Designing a minibinder against glutaredoxin

The surface of glutaredoxin that this binder covers is mostly helical. It brings together a proline, a methionine, a leucine and two phenylalanines, along with small polar residues, aspartates and an arginine.

The target sequence is: MSSTQPEIIIYATKTCPFCTMAKSLLDGKGLTYDVIDVGTDRSMWQELQEKTGRNTVPQVFVGEQHIGGFDDLSAADRSGELDQILAK

The starting binder is a helical design of 63 residues: SPEDEERKRLIAKIKATLREIGLDNPVIINLIESGKFPAATLREIYYGLKRILKKFKKLAAQQ

Predicted starting complex, target first:
Amino acid sequence: MSSTQPEIIIYATKTCPFCTMAKSLLDGKGLTYDVIDVGTDRSMWQELQEKTGRNTVPQVFVGEQHIGGFDDLSAADRSGELDQILAK
Amino acid sequence: SPEDEERKRLIAKIKATLREIGLDNPVIINLIESGKFPAATLREIYYGLKRILKKFKKLAAQQ
Repeated sequence: MSSTQPEIIIYATKTCPFCTMAKSLLDGKGLTYDVIDVGTDRSMWQELQEKTGRNTVPQVFVGEQHIGGFDDLSAADRSGELDQILAK
Repeated sequence: SPEDEERKRLIAKIKATLREIGLDNPVIINLIESGKFPAATLREIYYGLKRILKKFKKLAAQQ
């Protein structure tokens, strides 16, 4: 029902300032997203490392595409690449 | 208080850096000004934003 948006997932912790900033960037664009809290569950950290090769948060996915952390998200937004990915 | 003065200084630096990056929209500015972050957290945010700005001024790094 209604317009479709690709699924957006953020791997995050509760006390991560850049996670909060990533959420704020998406909120400002009117996007919805799901948060996977890795702060209390080491198996979710291992999953993140296996999927991305990264041991930092935030990590943002749009559909199956790994965007990266906050710096990658902000760069993709500034360049217009994020909008292109969302339009796919 | 000394922490309050440092927070004010860091907020100003963060806002200036956000403007240089192009992320100074009202939602992010309101978050930074919200009072929810202690000075230590604002320092982490500021240094992270400086790194992002440096990355934007150079060719994208392979990572």

None of these binders has been made or assayed, so every structure and every effect on binding is a prediction. Each candidate is built from the best design so far, the incumbent, and compared with it. Replacements are always in the binder, and target residues are identified as such.

1. Glu44→Gln changes helix 3 of the starting design, which has no reliable placement on the target from which to read contacts. The candidate ranks better and becomes the incumbent. Gln44 grazes target Pro17 and Phe18. The amide keeps glutamate's length without its charge, which may be easier to accommodate beside these nonpolar rings, though such light contact explains little.

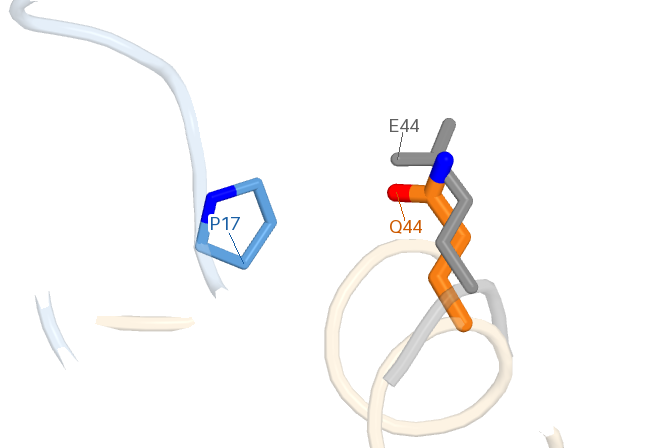
Glu44→Gln beside target Pro17, with the old side chain in gray, the new one in orange and the target in blue. In every panel, a dashed line is a polar contact in that particular model; the discussion ignores those that don't recur across predictions.

2. Leu18→Trp in helix 1 comes with Thr41→Ile in helix 3. The leucine just reaches target Met21, and the threonine rests on target Pro17. The predicted loss is large. No dependable complex emerges; the bulky indole may not fit, or position 41 may need a polar group, but the two effects cannot be separated.

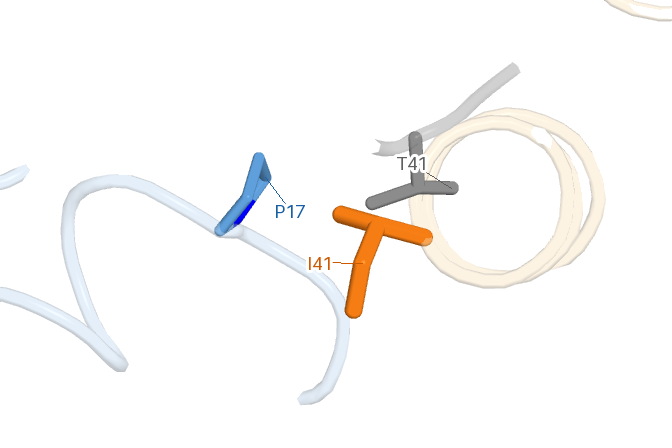
Thr41→Ile next to target Pro17.

3. Val27→Phe enlarges a helix 2 residue that lies against target Ser24, Asp27 and Gly28. Predicted affinity increases, and the replacement is carried forward. The ring covers target Asp27 and Gly28, plausibly because glycine leaves room for a flat side chain to approach the helix backbone. Elsewhere, binder Leu49 gains contact with target Met21, while a backbone hydrogen bond from binder Glu20 to target Arg78 disappears.

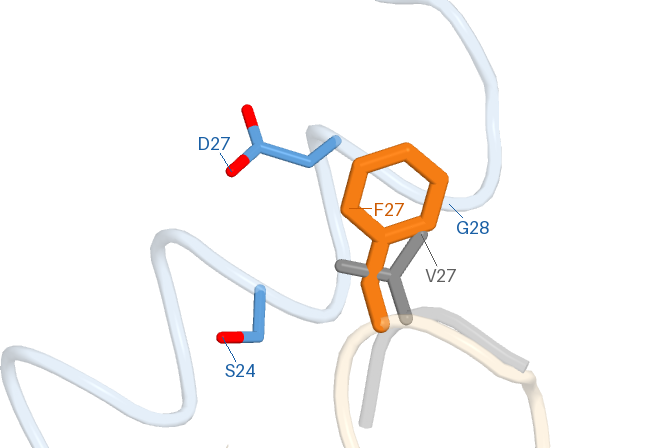
Val27→Phe with target Ser24, Asp27 and Gly28.

4. This candidate combines Leu23→Ser, Gln44→Val, Lys55→Asn and Phe56→Trp. Leu23, in a loop, sits against target Leu25 and Phe70. On helix 3, Gln44 brushes target Pro17 and Phe18, Lys55 forms a salt bridge with target Asp71, and Phe56 covers target Ser74, Ala75 and Arg78. The modelled interaction gets weaker. Ser23 hydrogen-bonds to target Ser74, Val44 skims target Phe18, Asn55 makes no lasting contact, and Trp56 keeps the old ring's partners. Losing both the leucine's packing and the salt bridge probably outweighs the new hydrogen bond.

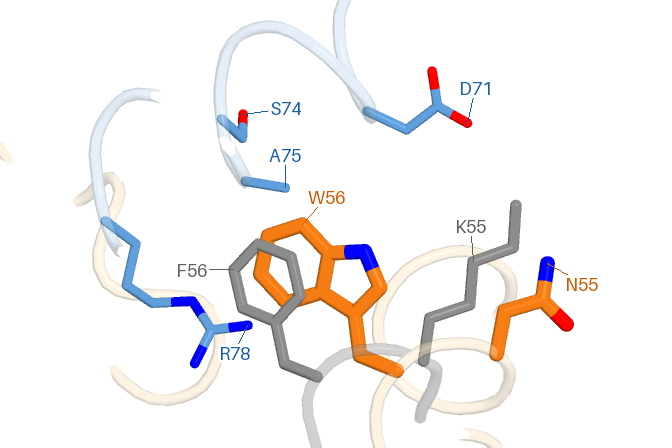
Phe56→Trp and Lys55→Asn with target Asp71, Ser74, Ala75 and Arg78.

5. Leu49→Ala trims a helix 3 side chain that contacts target Phe18 and Met21. The candidate ranks far worse, and the binder no longer has a well-defined position. A methyl group presumably cannot reach the hydrophobic surface that leucine covers, leaving a gap in the interface.

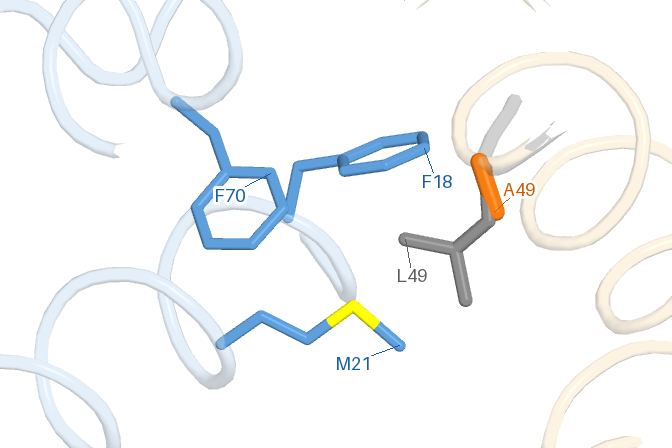
Leu49→Ala with target Phe18, Met21 and Phe70.

6. Gln44→Asn removes one methylene from the residue grazing target Pro17 and Phe18. The predicted effect is strongly negative, with no trustworthy binding mode. Those light contacts do not account for so large a change, although asparagine's poorer fit in helices may contribute.

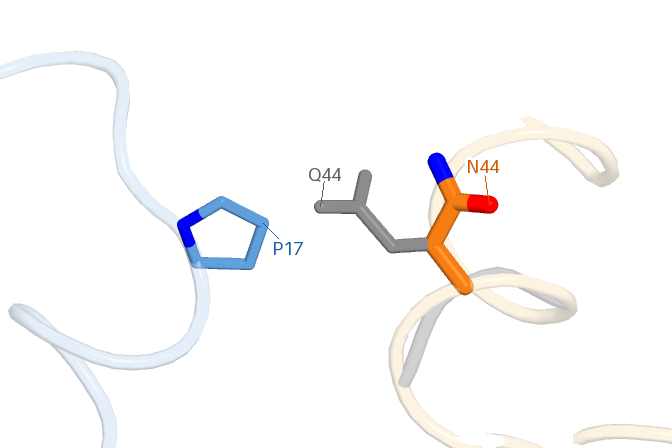
Gln44→Asn near target Pro17, superimposed on the earlier design's pose.

7. Leu23→Trp, Phe27→His, Gln44→Val and Ile52→His are made together. Leu23 contacts target Leu25 and Phe70, Phe27 covers target Asp27 and Gly28, Gln44 brushes target Pro17 and Phe18, and Ile52 in helix 3 lies on target Phe70 and Asp71. Predicted affinity decreases sharply. The placement becomes uncertain, perhaps because three hydrophobic contact residues change size or polarity at once, but no single replacement can be blamed.

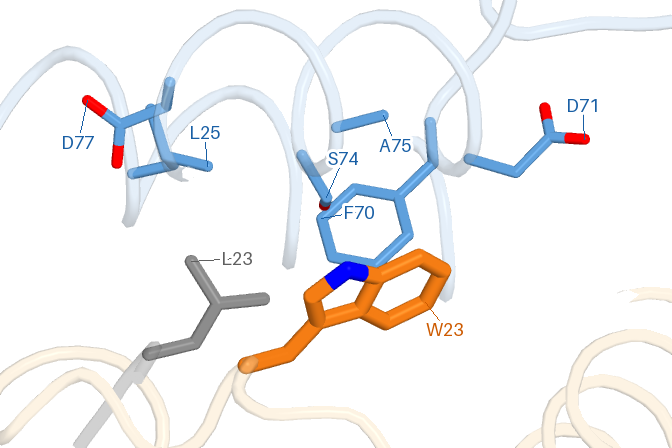
Leu23→Trp with target Leu25, Phe70, Asp71, Ser74, Ala75 and Asp77.

8. Phe56→Ser removes the ring lying over target Ser74, Ala75 and Arg78. The ranking is essentially unchanged, and the incumbent stays. Ser56 only just reaches target Arg78, so the aromatic packing here appears to add little.

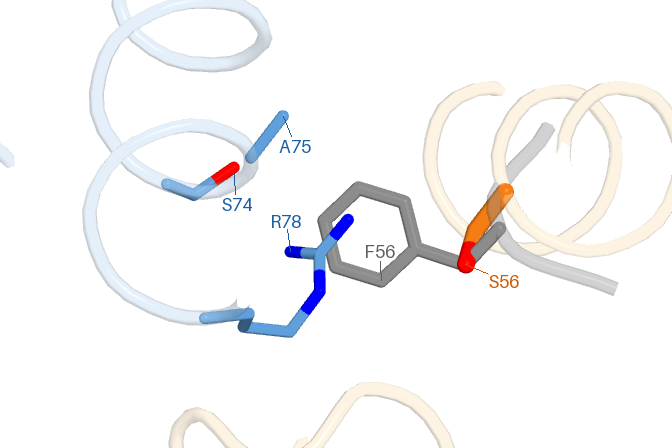
Phe56→Ser with target Ser74, Ala75 and Arg78.

9. Ile45→Glu alters a helix 3 residue resting on target Pro17. The result is a large predicted loss, and the complex cannot be modelled reliably. The likely reason is that a carboxylate pressed against proline would give up water without gaining a charged or hydrogen-bonding partner.

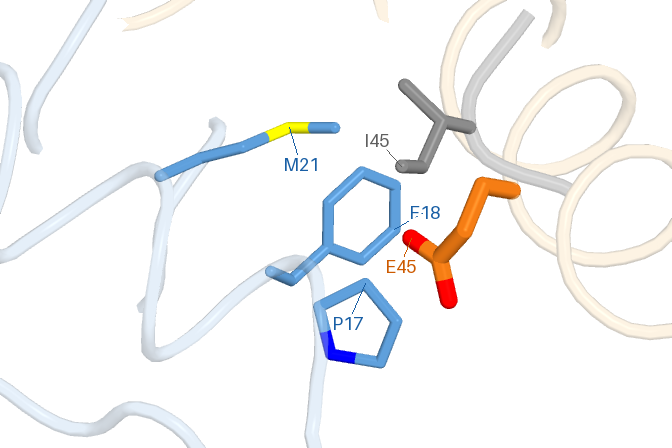
Ile45→Glu with target Pro17, Phe18 and Met21.

10. Glu5→Arg and Thr17→Val, at helix 1 positions with no persistent target contact, join Phe27→Val and Phe56→Asp. Phe27 lies on target Asp27 and Gly28, and Phe56 on target Ser74, Ala75 and Arg78. Predicted affinity holds about level, so nothing is adopted. Arg5 and Val17 stay out of the interface, Val27 touches target Ser24, Asp27 and Gly28, and Asp56 forms a salt bridge with target Arg78. Binder Ile21 and Leu23 now lean on that arginine, the first giving up its backbone hydrogen bond to it and the second leaving target Leu25. The new interactions may offset the return to valine at position 27.

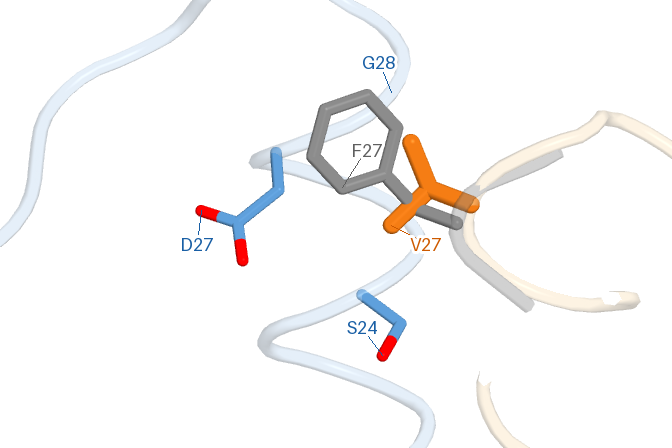
Phe27→Val with target Ser24, Asp27 and Gly28.

11. Ile52→Lys puts a positive charge where isoleucine meets target Phe70 and Asp71. The modelled interaction gets much weaker, and no clear arrangement survives. Lysine could in principle pair with the aspartate, but compact nonpolar packing against the phenylalanine seems to matter more.

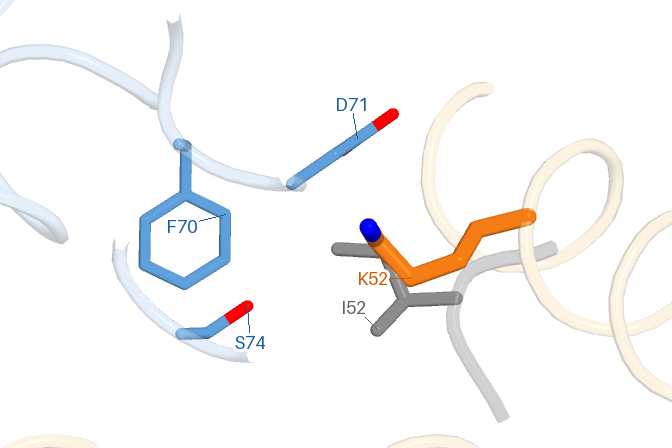
Ile52→Lys with target Phe70, Asp71 and Ser74.

12. Here the replacements are Leu18→Lys, Asn25→Asp, Phe27→Pro and Ile52→Val. Leu18 lightly touches target Met21, and the loop residue Asn25 skims target Ser24, Leu25 and Gly28. Phe27 rests on target Asp27 and Gly28, and Ile52 on target Phe70 and Asp71. This candidate ranks far worse and has no settled position. Proline removes the ring and constrains the backbone, valine shortens a contact residue, and two charges arrive near the interface; any of these could be responsible.

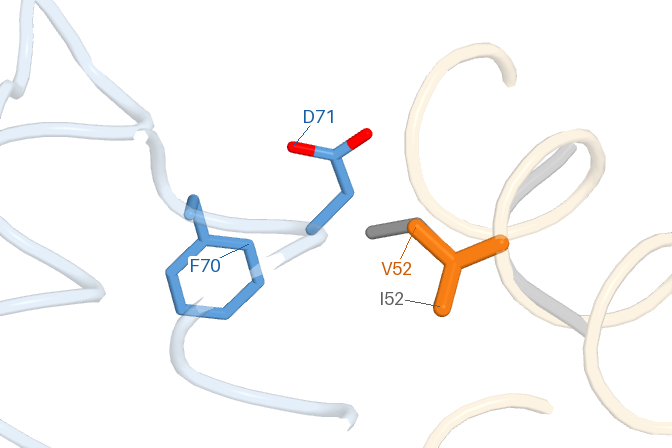
Ile52→Val with target Phe70 and Asp71, superimposed on the earlier design's pose.

13. Thr17→Val is paired with Gln44→Glu. The threonine has no stable target partner, while the glutamine grazes target Pro17 and Phe18. Predicted affinity decreases steeply, and the binding mode is left undefined. Restoring the starting charge at position 44 is a plausible cause, since Val17 is tolerated in candidate 10, but this pair does not isolate it.

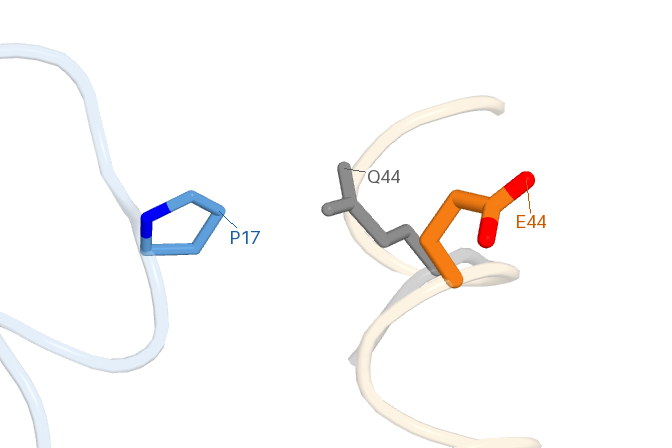
Gln44→Glu near target Pro17, superimposed on the earlier design's pose.

14. Ile52→Arg again changes the residue lying on target Phe70 and Asp71. The predicted effect is heavily negative, with no convincing placement. Taken with the lysine result, this suggests that a long cationic side chain cannot stand in for isoleucine, even with an aspartate nearby.

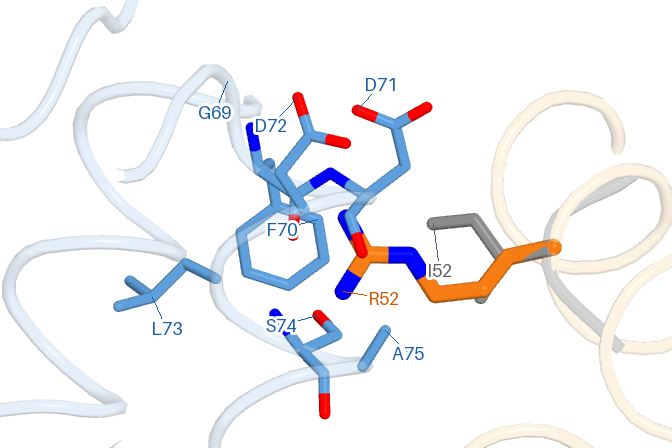
Ile52→Arg with target Gly69 through Ala75, superimposed on the earlier design's pose.

15. Ile28→Leu in helix 2 accompanies Phe56→Asp. The isoleucine contacts target Met21, Ser24 and Leu25, and the phenylalanine covers target Ser74, Ala75 and Arg78. There is a predicted gain, and this becomes the incumbent. Leu28 retains target Met21 and Ser24, while Asp56 makes a salt bridge with target Arg78. As in candidate 10, binder Ile21 and Leu23 settle against that arginine, at the cost of the backbone hydrogen bond and the contact with target Leu25. Pairing the arginine's charge while flanking it with nonpolar groups may help, as may leucine's different shape, so neither replacement earns the credit alone.

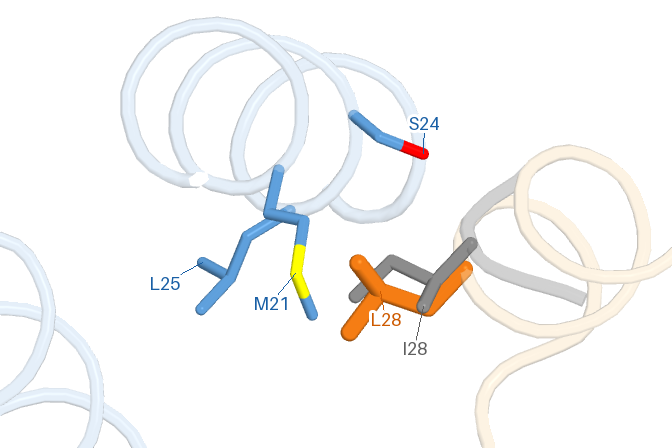
Ile28→Leu with target Met21, Ser24 and Leu25.

16. Gln44→Glu is now made alone, at the residue brushing target Pro17 and Phe18. The predicted effect is about neutral, and Gln44 is retained. Glu44 rests against target Pro17. Given candidates 1 and 13, the cost of this charge seems to depend on the rest of the binder, in a way the contacts do not explain.

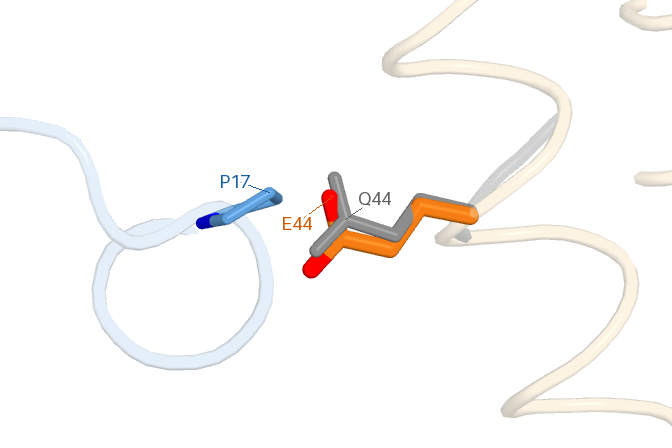
Gln44→Glu beside target Pro17.

17. Glu6→Ala in helix 1, Lys36→Glu and Pro38→Ser in a loop, and Thr41→Gln in helix 3 come together. Of the old residues, only Thr41 has a consistent contact, with target Pro17. The modelled interaction gets stronger, and all four are kept. Gln41 stays on that proline and hydrogen-bonds to the backbone of target Thr15. Glu36 skims target Thr20, while Ala6 and Ser38 have no regular partners. Binder Ile32 also gains packing against target Met21, as do binder Phe37 and Gln44 against target Pro17. Glutamine's longer reach and a better seated loop are both plausible contributors, though neither is isolated.

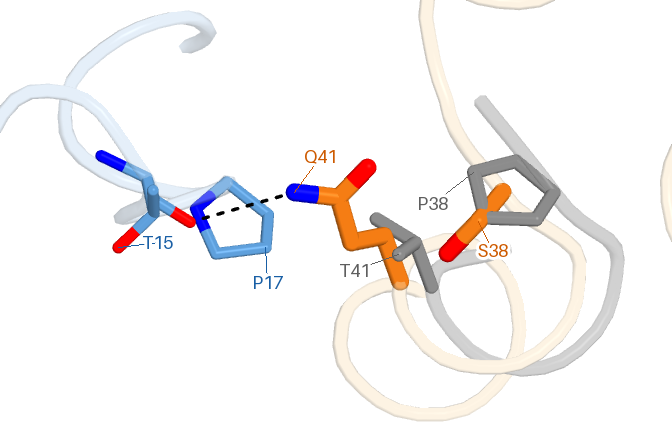
Thr41→Gln and Pro38→Ser with target Thr15 and Pro17.

Candidate 17 is the best design overall, ranking far better than the start, with a confidently predicted interface. It carries Glu6→Ala, Val27→Phe, Ile28→Leu, Lys36→Glu, Pro38→Ser, Thr41→Gln, Glu44→Gln and Phe56→Asp.

Its sequence is: SPEDEARKRLIAKIKATLREIGLDNPFLINLIESGEFSAAQLRQIYYGLKRILKKDKKLAAQQ

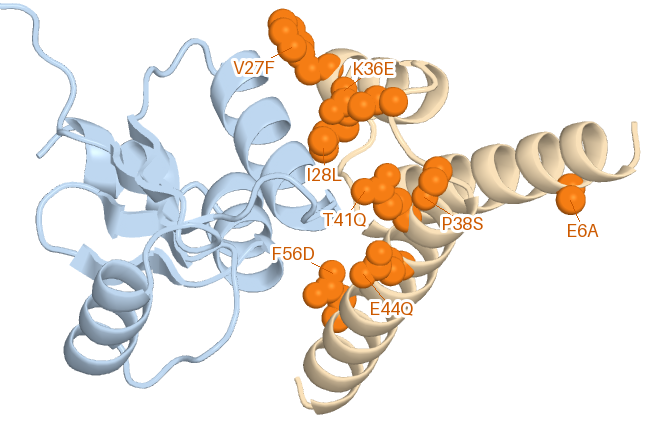
The whole final complex, with the target in pale blue, the binder in pale orange and side chains that differ from the start as orange spheres.

For this target, the predictions favor a hydrophobic center supplied by binder helix 3: Ile45 on target Pro17 and Met21, Leu49 on target Phe18 and Met21, and Ile52 on target Phe70 and Asp71. Binder Leu28, Leu31 and Ile32 gather around target Met21, and binder Phe37 covers target Pro17 and Thr20, although none of these four is varied alone. At binder position 27, phenylalanine is preferred to valine over target Asp27 and Gly28.

Around that center, the favored design has Gln41 reaching the backbone of target Thr15, and Asp56 pairing with target Arg78 while the nonpolar binder residues Ile21 and Leu23 flank it. Both polar replacements are supported only in combination with others, and position 56 also accepts serine or phenylalanine. Glutamine is the most dependable choice at position 44, where asparagine brings a large predicted loss and glutamate is tolerated only in some settings. The other changes the predictions most clearly disfavor are shrinking Leu49 to alanine, placing an acid at position 45, and trading Ile52 for a long positive side chain.